Client: How does a helical binder cover a surface that mixes greasy side chains with charged ones? That is the problem posed by this DUF4160 domain-containing protein from Lachnospiraceae.

The target: MPVYIRYRGWYVYFWTNENDEPIHFHIAQGKPTPNATKIWILQNNSFRLENNNSKVPANVLRHILAVMQVSIEEYKEYWLTYHHEIHYHEPR

The starting minibinder: MNDPNESPAARRRRRRAHYKRMIYRLMAMLGIDPAGDEELQRMIDDILQPLLDGLAEVDAHPEKYSPAALRRVRRRFTRRVLRLLFR

Predicted starting complex, target first:
């Protein structure tokens, strides 16, 4: 699993064996885990929280989301080195 | 992304507004208020200028620049915004 950034013991990452998944990222403390917090990147470059299973504190989440927002095109490039395509989660 | 009927000046104004709003939104998320802070507003404008110049240069000369050139322009912008937000 590629790690994109680390922030105060928190890891931002994704799994490479999730074929056809819309672009997203996970957040976990200490070590990447399979059931960690999941956040979708939407087509308008906004974020949708799927779950907060890692129990990321609100202040940490705000900081991570700010970094992800400003570097979102860099993150998409990183995603594409492993997945070869991007499609987006469709909001209800 | 680029409206073929949009003038370069109009495109620059739209881009400036777009990226400035993004920076202000990020500041609001982090509890930073640029209103009434002329130094901070100047720093924001100084960060925007090289981004807008780089994007305009690539638009004007698409045969001259690879996709890597756009990535470099955006990466520099990203670095400067992060430096501002977490200084």
């Amino acid at each position: 699993m590629p790690v994109y950034i680390r922030y105060r013991g928190w890891y931002v990452y994704f799994w490479t064996n999730e074929n056809d998944e819309p672009i997203h990222f996970h957040i976990a403390q200490g070590k990447p885990t399979p059931n960690a917090t999941k956040i979708w990147i939407l087509q308008n470059n906004s974020f949708r929280l799927e779950n907060n299973n890692s129990k990321v504190p609100a202040n940490v989440l705000r900081h991570i989301l700010a970094v992800m927002q400003v570097s979102i095109e860099e993150y998409k490039e990183y995603w594409l080195t492993y997945h070869h395509e991007i499609h987006y989660h469709e909001p209800r | 992304m680029n409206d073929p009927n949009e003038s370069p000046a109009a495109r620059r104004r739209r881009r400036r507004a777009h990226y400035k709003r993004m920076i202000y939104r990020l500041m609001a998320m982090l509890g930073i208020d640029p209103a009434g802070d002329e130094e901070l507003q100047r720093m924001i404008d100084d960060i925007l200028q090289p981004l807008l110049d780089g994007l305009a240069e690539v638009d004007a000369h698409p045969e001259k620049y690879s996709p890597a050139a756009l990535r470099r322009v955006r990466r520099r912008f990203t670095r400067r915004v992060l430096r501002l937000l977490f200084r």

Consultant: It has to bury the nonpolar groups without stranding the charges. All structures here are computed, and every effect on binding is inferred from those models, not measured.

Client: What about M22H, L30N and R75E? Binder Met22 grazes target Val70, Leu30 rests on target His63 and Ala66, and Arg75 lies against target Glu74.

Consultant: The variant is inferior by the score, with no reliable pose. Putting a carboxylate beside target glutamates may contribute, but the mutations are not separated.

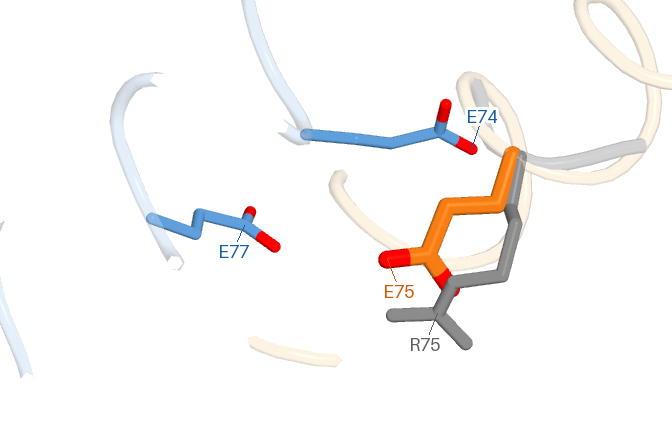
R75E near target Glu74 and Glu77, overlaid on the earlier pose, with the old side chain gray, the new one orange and the target blue. The close-ups each come from a single predicted structure, whose polar contacts are dashed; a bond that most other predictions lack is treated as absent in the text.

Client: And R25S with R74Q? Binder Arg25 has no stable contact, while Arg74 brushes target Glu73 and Glu74.

Consultant: The predicted effect is negative, and the binder's placement is uncertain. Losing positive charge near an acidic patch is a possible cause.

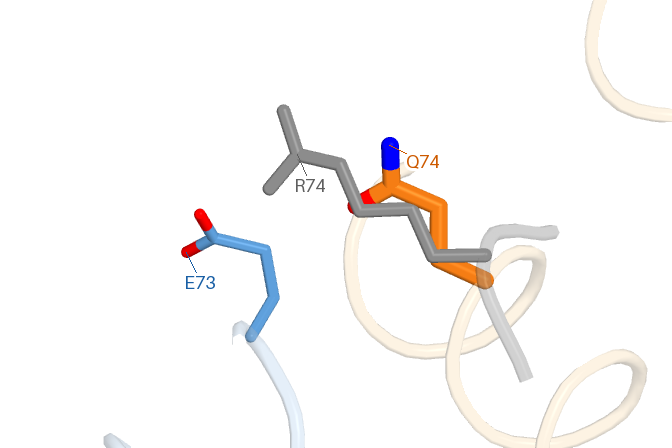
R74Q beside target Glu73.

Client: F86M alone? Binder Phe86, at the end of helix 3, sits on target His63 and Val67.

Consultant: The calculation disfavors it. No trustworthy pose emerges to explain why, so the starting design stays.

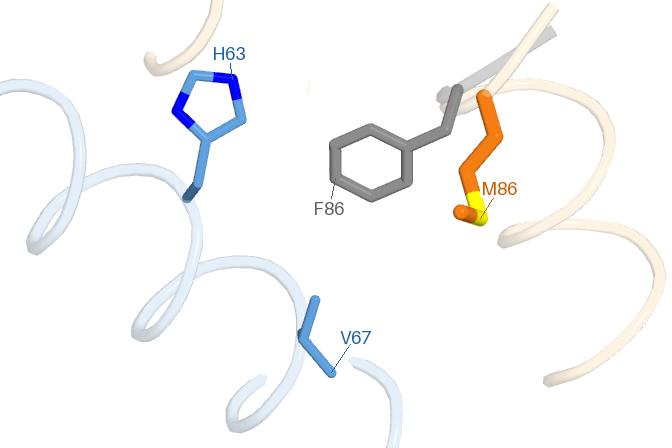
F86M with target His63 and Val67, overlaid on the earlier pose.

Client: Take L30A, A68G and L82R. Binder Leu30 touches target His63 and Ala66, Ala68 has no partner, and Leu82 covers target Val67 and Val70.

Consultant: This variant is far superior by the score and becomes the best design so far. The pose shifts. Arg82 hydrogen-bonds to target Tyr4 and Ser71, pairs with Glu74, and lies on Ile5 and Val67. Binder Arg75 and Arg79 also pair with that glutamate, Ala30 retains target His63, and Gly68 stays uninvolved. Arginine's greasy stem and charged tip plausibly suit this mixed surface, though the mutations share the credit.

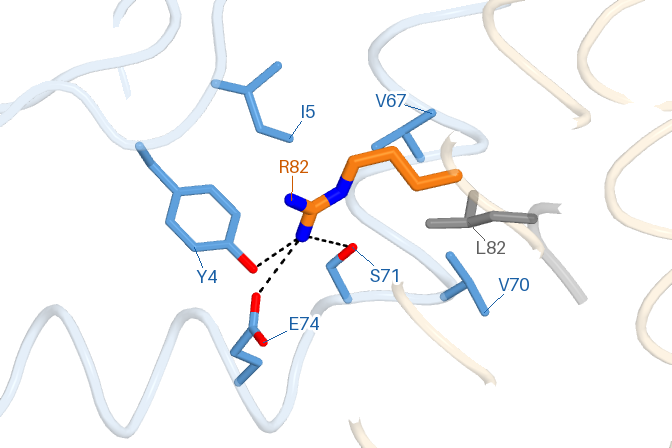
L82R among target Tyr4, Ile5, Val67, Val70, Ser71 and Glu74.

Client: What do L26N and A30P do? In helix 1, binder Leu26 contacts target Ala66, Gln69 and Val70, and Ala30 contacts target His63.

Consultant: They are predicted to be harmless, with no real gain, and are not kept. In a different pose, Asn26 hydrogen-bonds to target Gln69 and the Phe47 backbone, while Pro30 has no lasting contact. The new polar bonds may offset the lost packing.

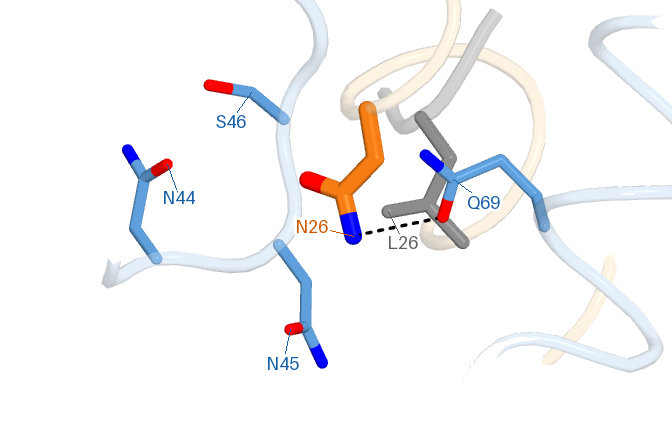
L26N with target Asn44, Asn45, Ser46 and Gln69, the old binder overlaid on the new pose.

Client: A30H, T78Y and R79K? Binder Ala30 meets target His63, Thr78 meets target Val70 and Ser71, and Arg79 pairs with target Glu74.

Consultant: These are predicted to destabilize the complex greatly, leaving no dependable pose. Two rings replacing small side chains may crowd the interface.

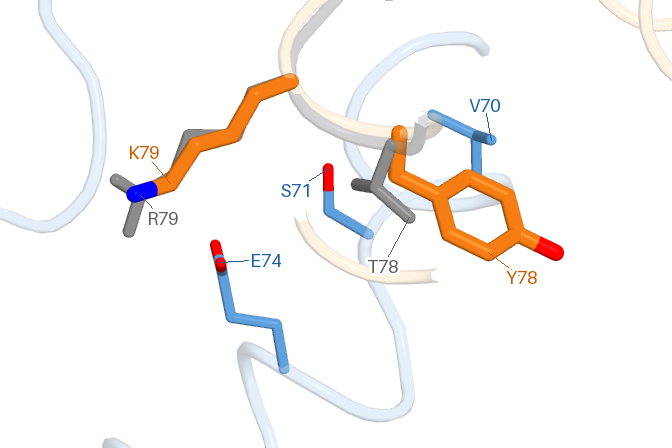
T78Y and R79K near target Val70, Ser71 and Glu74, overlaid on the earlier pose.

Client: How about F86I? Binder Phe86 now reaches target Ile5, Tyr7, His63, Ile64 and Val67.

Consultant: The calculation strongly favors it, so it is carried forward. Ile86 touches only target Val67, but the backbones of binder Ala30 and Leu85 gain hydrogen bonds to target His63. Removing the ring may let both helices settle around that histidine.

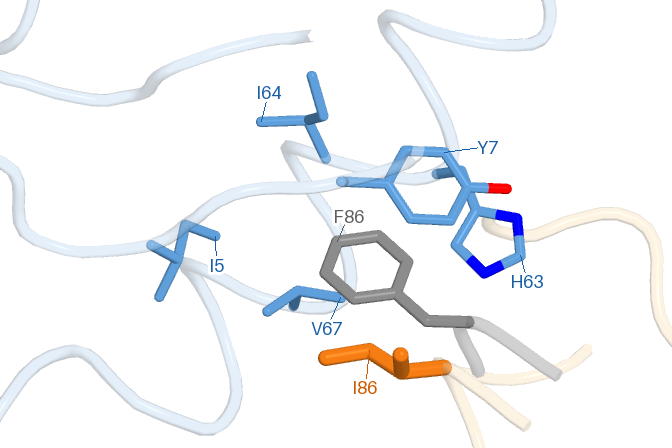
F86I with target Ile5, Tyr7, His63, Ile64 and Val67.

Client: R71Y and R82Y? Binder Arg71 skims target Glu77, while Arg82 engages target Tyr4, Val67, Ser71 and Glu74.

Consultant: The predicted effect is strongly negative, and no pose is credible. Tyrosine cannot replace the salt bridge from binder position 82, which probably matters.

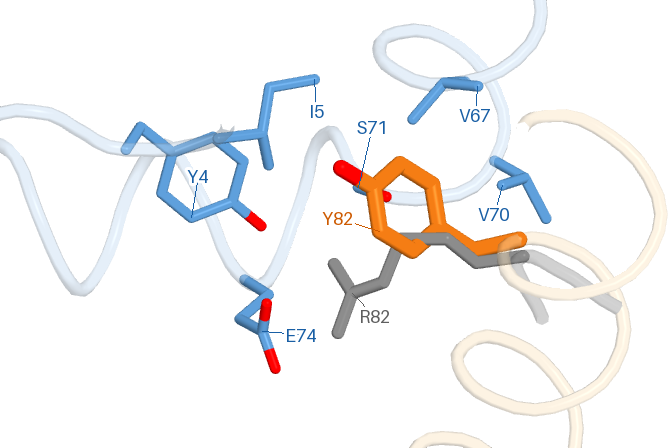
R82Y near target Tyr4, Val67, Ser71 and Glu74, overlaid on the earlier pose.

Client: Consider A30Y, R79N and R82E. Binder Ala30 bonds to target His63, and both arginines pair with target Glu74.

Consultant: That variant is far inferior by the score and has no settled pose. Two positive charges go and a negative one arrives, so repulsion is plausible, as is crowding by Tyr30.

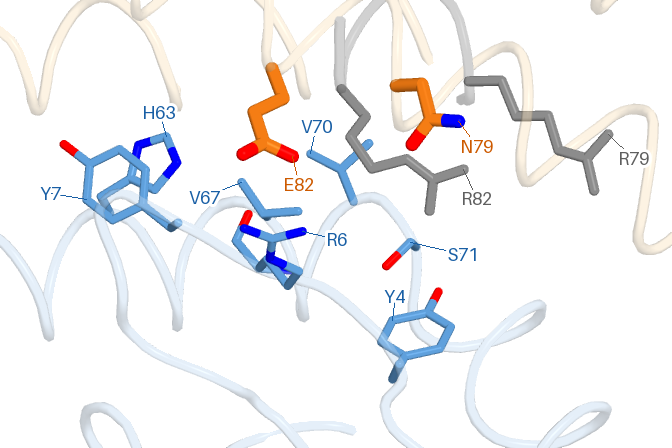
R82E and R79N with target Tyr4, Arg6, Tyr7, Val67 and Ser71.

Client: D33N with I86M? Binder Asp33, in a loop, has no regular partner, and Ile86 touches target Val67.

Consultant: The pair is predicted to be helpful and gives the best design so far. Met86 reaches target Tyr7 as well as Val67, and binder Arg87 gains a backbone hydrogen bond to target Arg8. Asn33 remains off the interface, though losing a negative charge could help. Methionine was disfavored here in the starting design, so its value seems to depend on its surroundings.

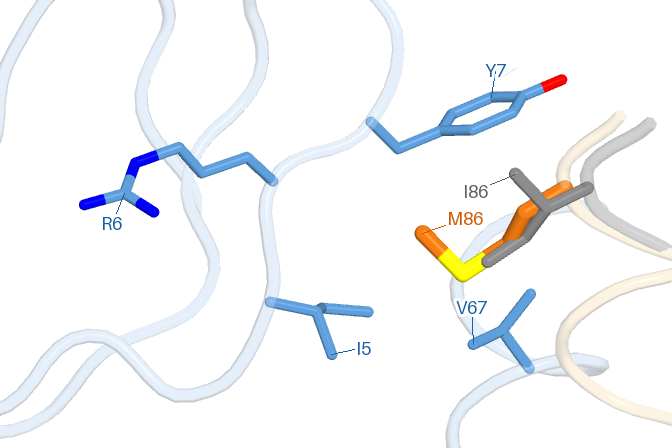
I86M with target Ile5, Arg6, Tyr7 and Val67.

Client: What of R71L and R75V? Both binder arginines now form salt bridges with target Glu77, and Arg75 also touches target Glu74.

Consultant: The calculation disfavors them. Neither replacement holds a contact, and binder Ala30 loses its hydrogen bond to target His63. Nonpolar side chains seem to offer this acidic edge little.

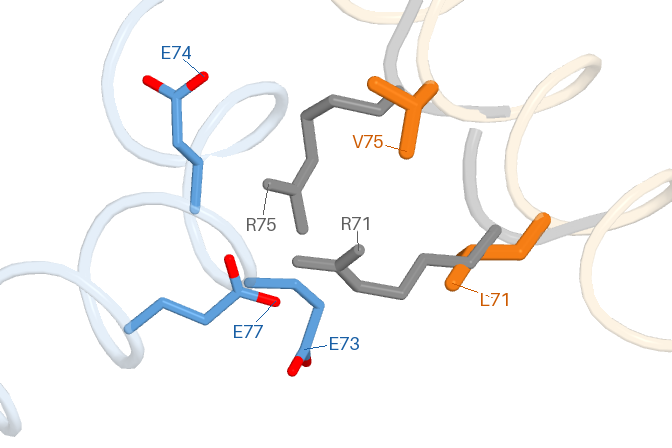
R75V and R71L opposite target Glu73, Glu74 and Glu77.

Client: A30L, I32L and R82K? Binder Ala30 and Ile32 touch target His63, and Arg82 links target Tyr4, Val67, Ser71 and Glu74.

Consultant: Together they are predicted to be very harmful. Leu30 still touches the histidine, but Leu32 lets go. Lys82 keeps its partners except target Ser71, suggesting that arginine's broader hydrogen-bonding tip counts, although lysine is not tested alone.

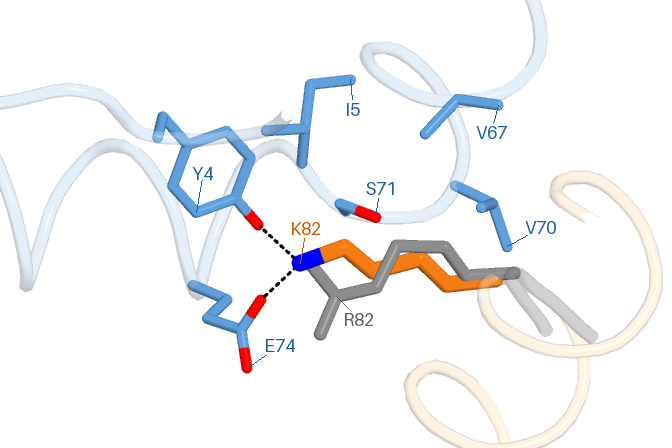
R82K among target Tyr4, Val67, Ser71 and Glu74.

Client: And L26M with M86W? Binder Leu26 lies on target Ala66, Gln69 and Val70, and Met86 on target Tyr7 and Val67.

Consultant: By the score, the variant is much inferior. Met26 keeps the same partners, and Trp86 adds target Ile5, His63 and Ile64, yet binder Ala30 and Arg87 lose their backbone hydrogen bonds. As with phenylalanine, a ring here may obstruct a better fit.

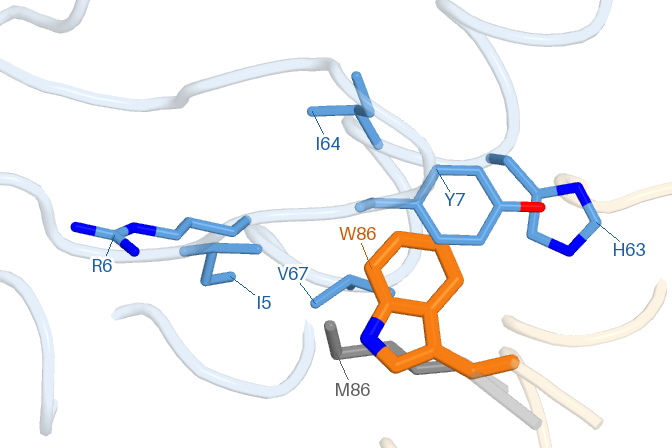
M86W with target Ile5, Tyr7, His63, Ile64 and Val67.

Client: A30G by itself? Binder Ala30 rests against target His63 and bonds to it through the backbone.

Consultant: It is predicted to destabilize the complex substantially. Gly30 only grazes target Arg62, His63 and Ala66, and the pose moves. Binder Arg71 loses target Glu77, and Arg82 loses target Ser71. Alanine's methyl group probably helps seat the helix, and glycine may also loosen the helix itself.

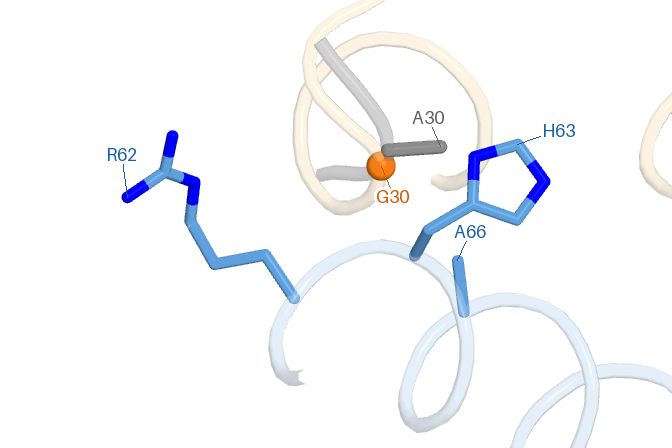
A30G near target Arg62, His63 and Ala66.

Client: R75K, R79Q and L85M? Binder Arg75 contacts target Glu74 and Glu77, Arg79 pairs with target Glu74, and Leu85 meets target His63, Ala66 and Val67.

Consultant: These are heavily disfavored by the calculation. Met85 preserves leucine's contacts and Lys75 still pairs with target Glu77, but Gln79 hardly reaches target Glu74. Weaker engagement of that glutamate is a likely cause.

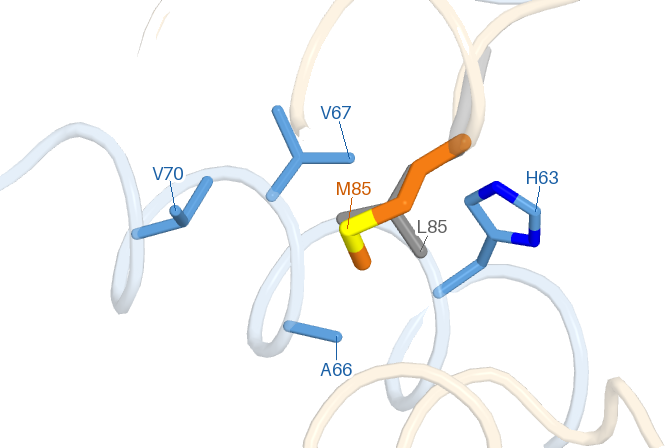
L85M with target His63, Ala66, Val67 and Val70.

Client: I32V, R75I and R87K? Binder Ile32 touches target His63, Arg75 engages target Glu74 and Glu77, and the Arg87 backbone bonds to target Arg8.

Consultant: The predicted effect is negative. Lys87 keeps the backbone bond, but Val32 nearly loses the histidine and Ile75 holds no contact. The missing salt bridge and the shorter loop side chain could both contribute.

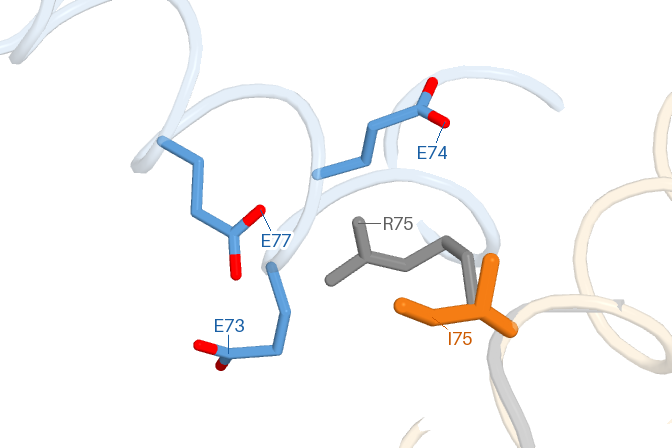
R75I opposite target Glu73, Glu74 and Glu77.

Client: What about L26S, A30Y and R75T? Binder Leu26 covers target Ala66, Gln69 and Val70, Ala30 meets target His63, and Arg75 pairs with target Glu77.

Consultant: They are predicted to be severely harmful, and the pose is unresolved. Lost packing, added bulk and a missing charge are all candidates.

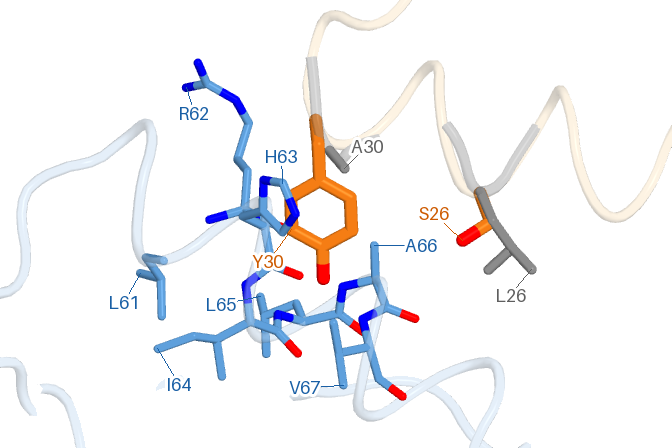
A30Y and L26S near target Arg62, His63, Leu65 and Ala66, overlaid on the earlier pose.

Client: Which design is best overall?

Consultant: The one carrying L30A, D33N, A68G, L82R and F86M. It is far superior to the start by the score, with a confidently predicted interface.

Its sequence: MNDPNESPAARRRRRRAHYKRMIYRLMAMAGINPAGDEELQRMIDDILQPLLDGLAEVDAHPEKYSPGALRRVRRRFTRRVRRLLMR

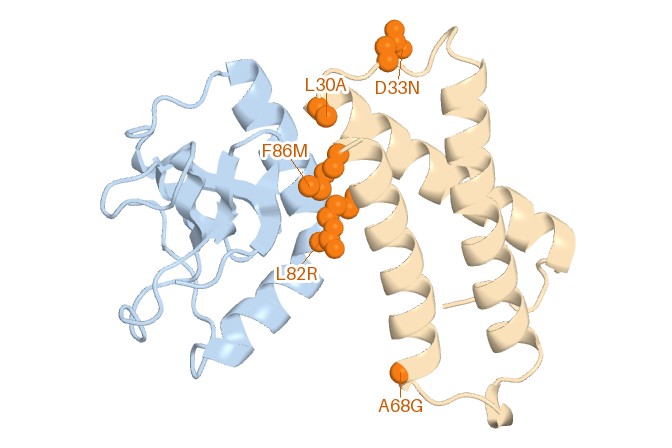
The final complex, with the target pale blue, the binder pale orange and side chains that differ from the start as orange spheres.

Client: So what does this target want from a binder?

Consultant: The predictions favor a nonpolar center, with binder Leu26, Met29, Thr78, Val81 and Leu85 covering target Leu65, Ala66, Val67 and Val70. At target His63, they favor alanine at binder position 30, with Ile32 alongside and backbone hydrogen bonds from positions 30 and 85. Binder position 82 does best as arginine, joining target Tyr4, Ser71 and Glu74, while arginines at binder positions 71, 75 and 79 serve target Glu74 and Glu77. With Arg82 in place, binder position 86 suits isoleucine or methionine.

The calculations argue against glycine or bulky residues at binder position 30, rings at 86 in this pose, and neutral or acidic replacements for the arginines facing the glutamates. Much of that rests on combined mutations, and the clearest single-mutation evidence comes from F86I and A30G.